Our target was a peptidase M15C domain-containing protein from Bacteroidota: MGTWDKVTDERIATLDKRVQPFATRFINRVYTELGFTLRVTQGRRNIAEQNGFYAQGRTKPGKIITNAKGGYSYHNFGLALDVVVIKNGQADWTVLNKDIVRIAKEEGFEWGGDWKSFKDYPHFQMTFGQSLEQLRLQAGIK

We started from this 67-residue minibinder: MKLIITEEIYEKIKKDFLKQFNPKNDKLFIPILWNLYKKYYGTDDPDLFSEKYKIVIEVLYEELKKR

The site brought together the target's strand residues T41, D82 and H123, helical R11 and F53, and loops carrying I65, W93 and the stretch from F118 to P122. The binder met it mainly through helices 2 and 3. All the structures and binding effects you'll hear about were computed, and experiments might tell a different story. Each mutant of the binder was compared with its parent, the best design up to that point.

We began with F29I in helix 2, where the phenylalanine rested against the target's F118. The predicted verdict was essentially unchanged binding, so the parent stayed. Isoleucine made no lasting contact, suggesting that this aromatic pairing was dispensable.

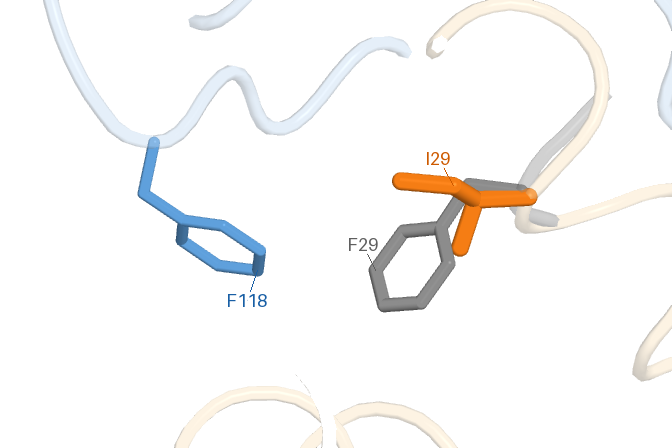
F29I beside the target's F118, with the old side chain gray, the new one orange and target residues blue. In every panel, a dashed line is a polar contact in that particular model; the text counts only contacts that most of the models share.

P46L replaced a helix 3 proline lying against the target's A91 and W93. It rendered the binder less sticky in the prediction and was dropped. Leucine kept both partners and reached the target's T41, but binder S50 and K54 lost their hydrogen bonds to target T41 and H123. The extra bulk may have nudged the helix.

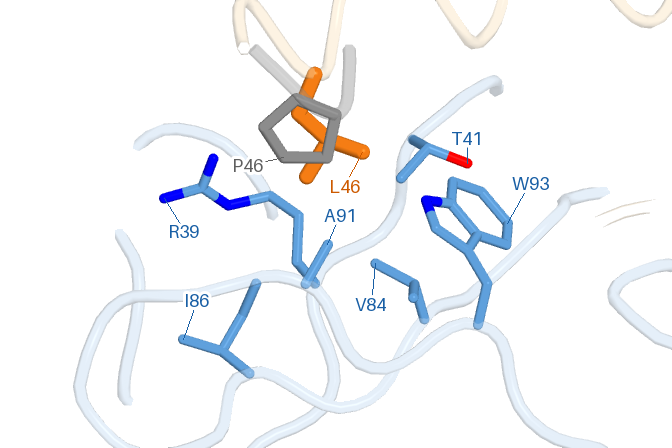
P46L near the target's T41, A91 and W93.

V59D, further along helix 3, changed a valine touching the target's I65 and T66. Compared with the parent, this mutant showed a gain in predicted affinity, and we carried it forward. Aspartate only grazed I65, while binder D26 picked up the target's K119. Those contacts offered no clear explanation.

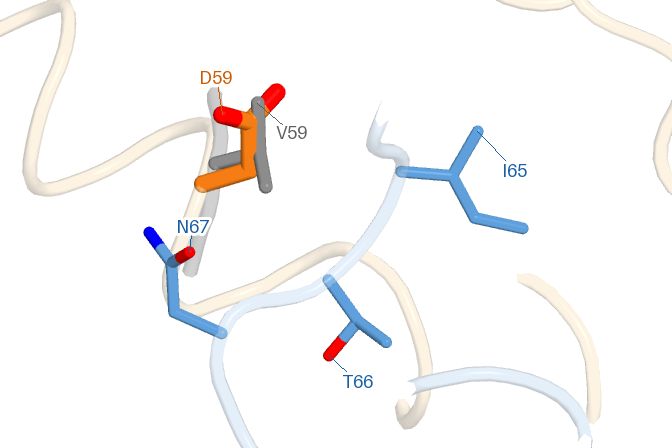
V59D beside the target's I65, T66 and N67.

F49L altered a helix 3 ring that leaned on the target's W93. With this mutation, the binder was expected to bind far worse, and we kept phenylalanine. Leucine had no stable partner. Binder I5 and D26 also lost packing against target I65 and Y121, although binder L64 gained target F118. Leucine was probably too small to replace the ring against tryptophan.

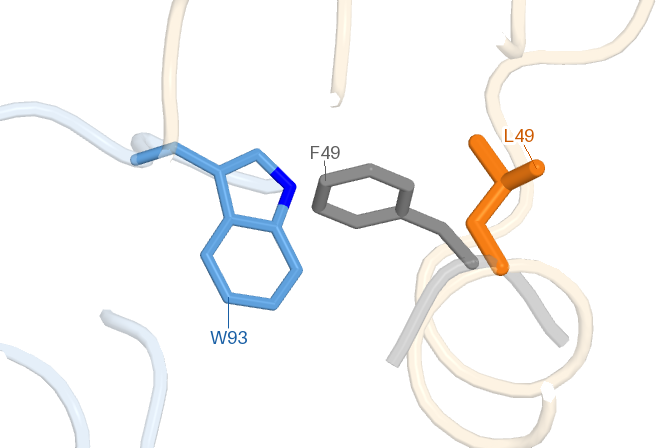
F49L beside the target's W93.

Y53R changed another helix 3 aromatic that met the target's W93 in the parent. Predicted binding strength seemed far lower than the parent's, so tyrosine stayed. The mutant couldn't be placed reliably on the target, leaving no contacts to interpret.

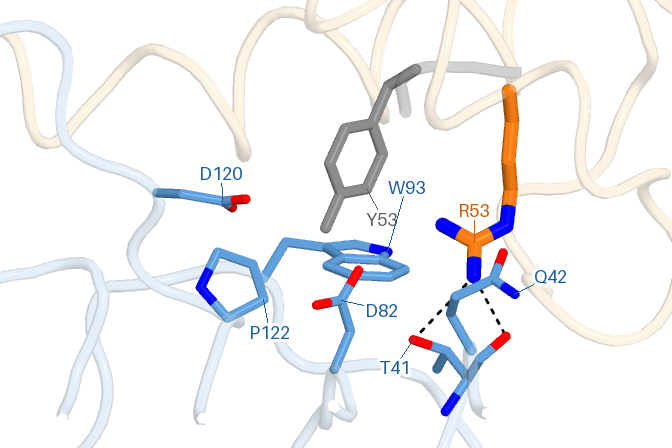
Y53R near the target's D82, W93, D120 and P122.

I30E put an acid in helix 2, where isoleucine nestled against the target's W93 and P122. The computed verdict was greatly reduced binding, and we discarded it. Glutamate touched both partners but lay near the target's D120, and the binder shifted, trading several contacts. Like-charge repulsion and burial of a charge were plausible causes.

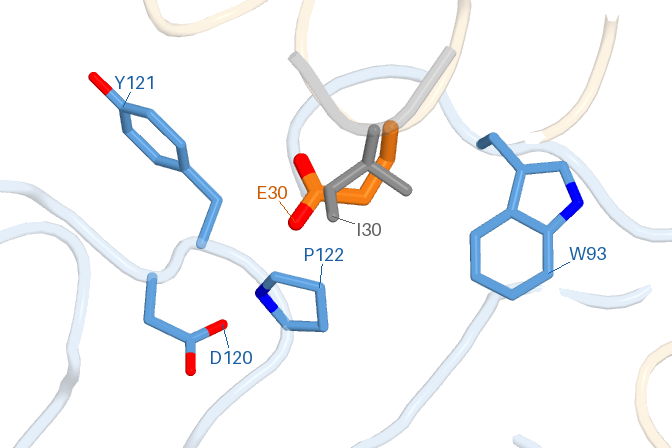
I30E among the target's W93, D120 and P122.

K24E reversed the charge of a loop lysine with no regular partner on the target. It left the modelled binder about as sticky as before and wasn't kept. Glutamate found no partner either, so charge here probably mattered little.

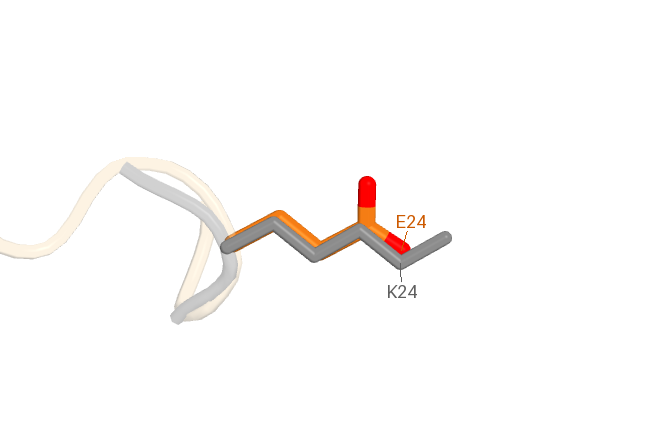
K24E, with no target residue close enough to draw.

D26G removed a helix 2 side chain that touched the target's K119 and Y121 and hydrogen-bonded to the latter. Against the parent, the mutant showed a loss of predicted affinity and was set aside. Glycine merely brushed Y121. The missing hydrogen bond was a likely cost, perhaps along with glycine's tendency to loosen helices.

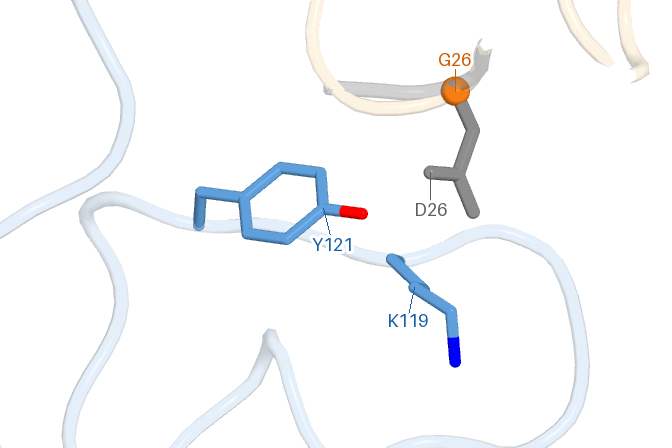
D26G beside the target's K119 and Y121.

Y10V shortened a helix 1 residue resting on the target's I65. With valine there, the binder was predicted to bind worse, so we retained tyrosine. Valine hardly reached I65, and contacts rearranged elsewhere, with binder K54 losing its packing against target D82. The ring's reach probably helped.

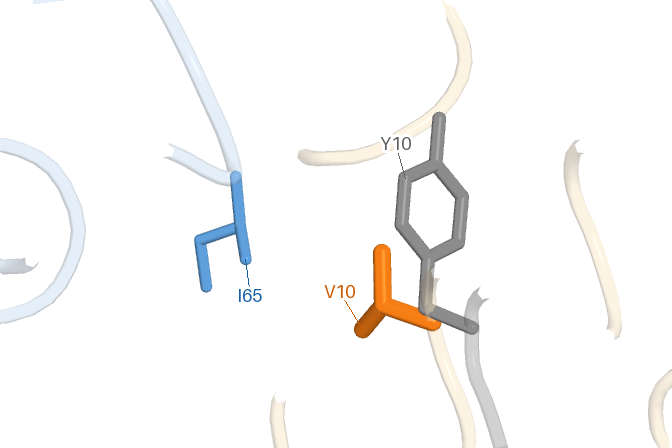
Y10V beside the target's I65.

I30S took us back to the isoleucine against the target's W93 and P122. Computed binding strength seemed lower than the parent's, and the parent stood. Serine scarcely met either residue, and despite new contacts elsewhere, binder I55 lost its backbone hydrogen bond to target T66. Together with I30E, this suggested a need for hydrophobic bulk.

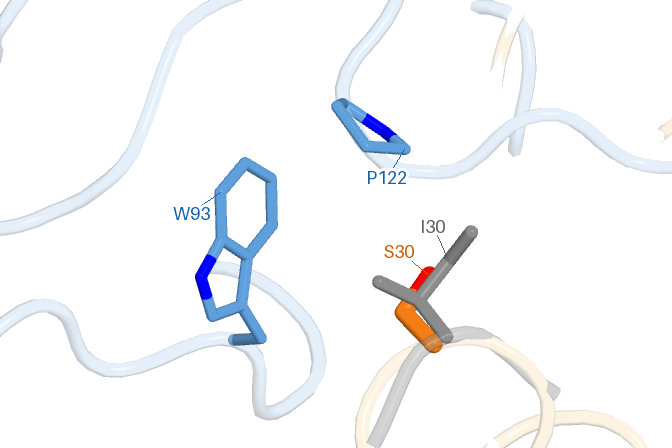
I30S beside the target's W93 and P122.

K27V replaced a helix 2 lysine lying along the target's V95. The predicted verdict was reduced binding, so lysine remained. Valine touched the target's Y121 instead, and binder D26 lost target K119, among other changes. A short, branched side chain may have been unable to span the gap to V95.

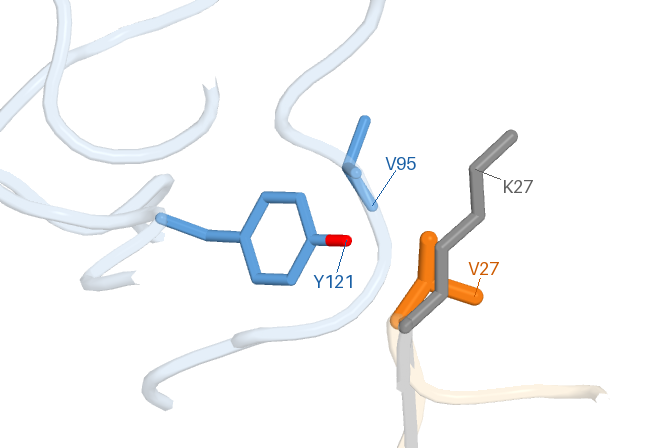
K27V near the target's V95 and Y121.

I57R changed a helix 3 isoleucine that only skimmed the target's D120. It rendered the binder stickier in the prediction, and joined V59D in the new parent. Arginine lay against D120, formed a salt bridge with it, and hydrogen-bonded to the target backbone at F118 and K119. A long, positive hydrogen-bond donor apparently suited this loop's acid and carbonyls.

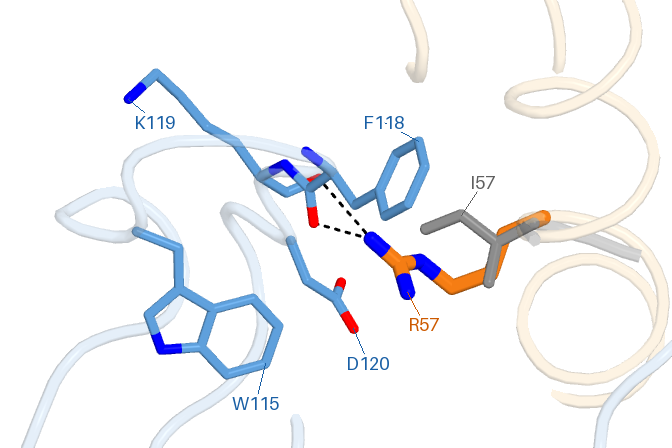
I57R near the target's F118, K119 and D120.

K27E revisited the lysine on the target's V95. Compared with the parent, the mutant showed no real change in predicted affinity and wasn't adopted. Glutamate held on to V95, although binder D26 lost packing against target Y121. Set beside K27V, this suggested that length mattered more than charge.

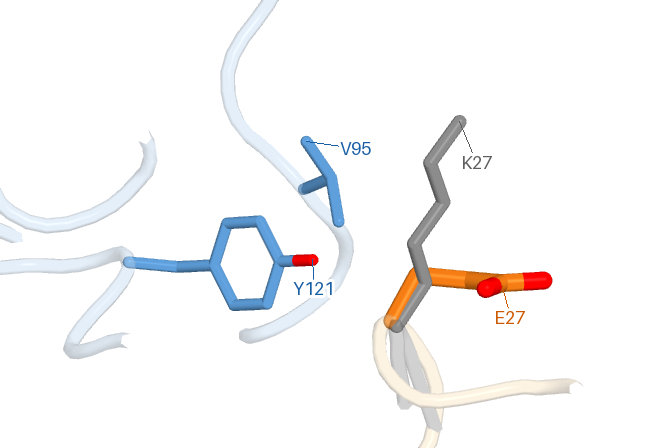
K27E near the target's V95 and Y121.

E11Q neutralized a helix 1 glutamate touching the target's K63. With this mutation, the binder was expected to bind about equally well, and the parent stayed. Glutamine made only a glancing contact with K63, so that interaction probably contributed little.

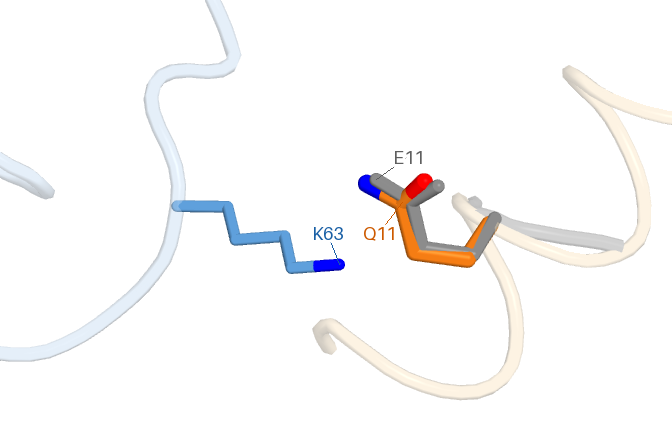
E11Q beside the target's K63.

E7S trimmed a helix 1 glutamate that contacted the target's G62 and K63 and hydrogen-bonded to the K63 backbone. Modelled binding strength seemed level with the parent's, and we kept glutamate. Serine sustained neither contact, again suggesting that this edge of the site added little.

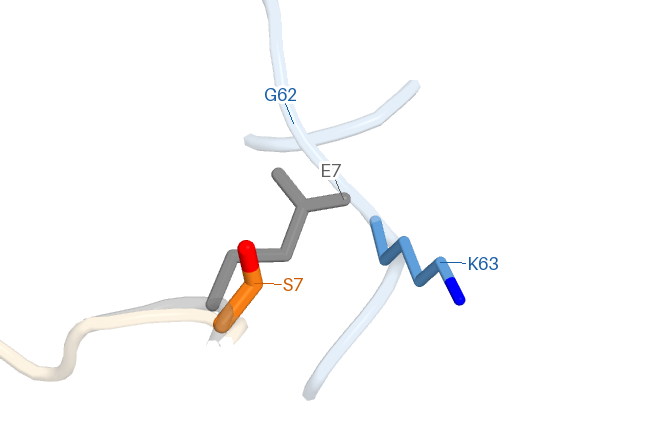
E7S beside the target's G62 and K63.

D47T replaced a helix 3 aspartate that formed salt bridges with the target's R11 and R39. The computed verdict was reduced binding, and aspartate stayed. Threonine still touched R11 and hydrogen-bonded to it, but both bridges vanished, along with a few contacts elsewhere. A neutral hydroxyl was probably a poor substitute for an acid beside these arginines.

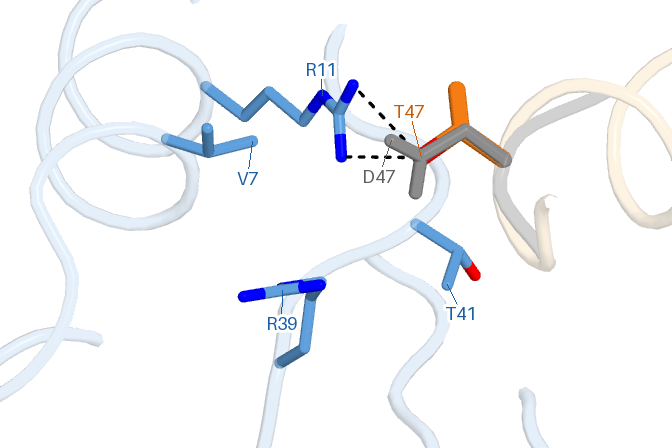
D47T near the target's R11, R39 and T41.

The best design overall carried V59D and I57R, and was predicted to bind far better than the start: MKLIITEEIYEKIKKDFLKQFNPKNDKLFIPILWNLYKKYYGTDDPDLFSEKYKIVREDLYEELKKR

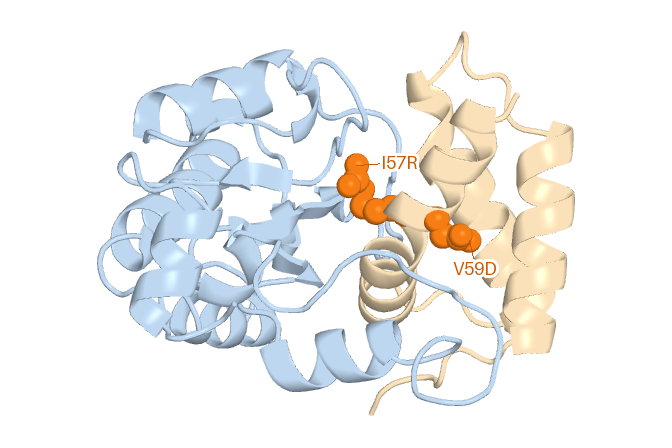
The final complex, with the target pale blue, the binder pale orange, and the V59D and I57R side chains as orange spheres.

So what did this target want? Around its W93, the predictions favored aromatics at binder positions 49 and 53, a hydrophobic side chain at 30, and compact proline over leucine at 46. They also favored complementary charges: binder D47 facing target R11 and R39, and binder R57 facing target D120. Binder K54 bridged to target D82 and D120 as well, but was never mutated.

Elsewhere on the binder, the predictions preferred a hydrogen-bonding aspartate at 26, tyrosine's reach at 10, a long side chain of either charge at 27 and, for unclear reasons, aspartate over valine at 59. Positions 7, 11, 24 and 29 tolerated the substitutions tried. The changes to avoid, going by the largest predicted losses, were giving up the rings at 49 and 53 and placing an acid at 30, next to the target's D120.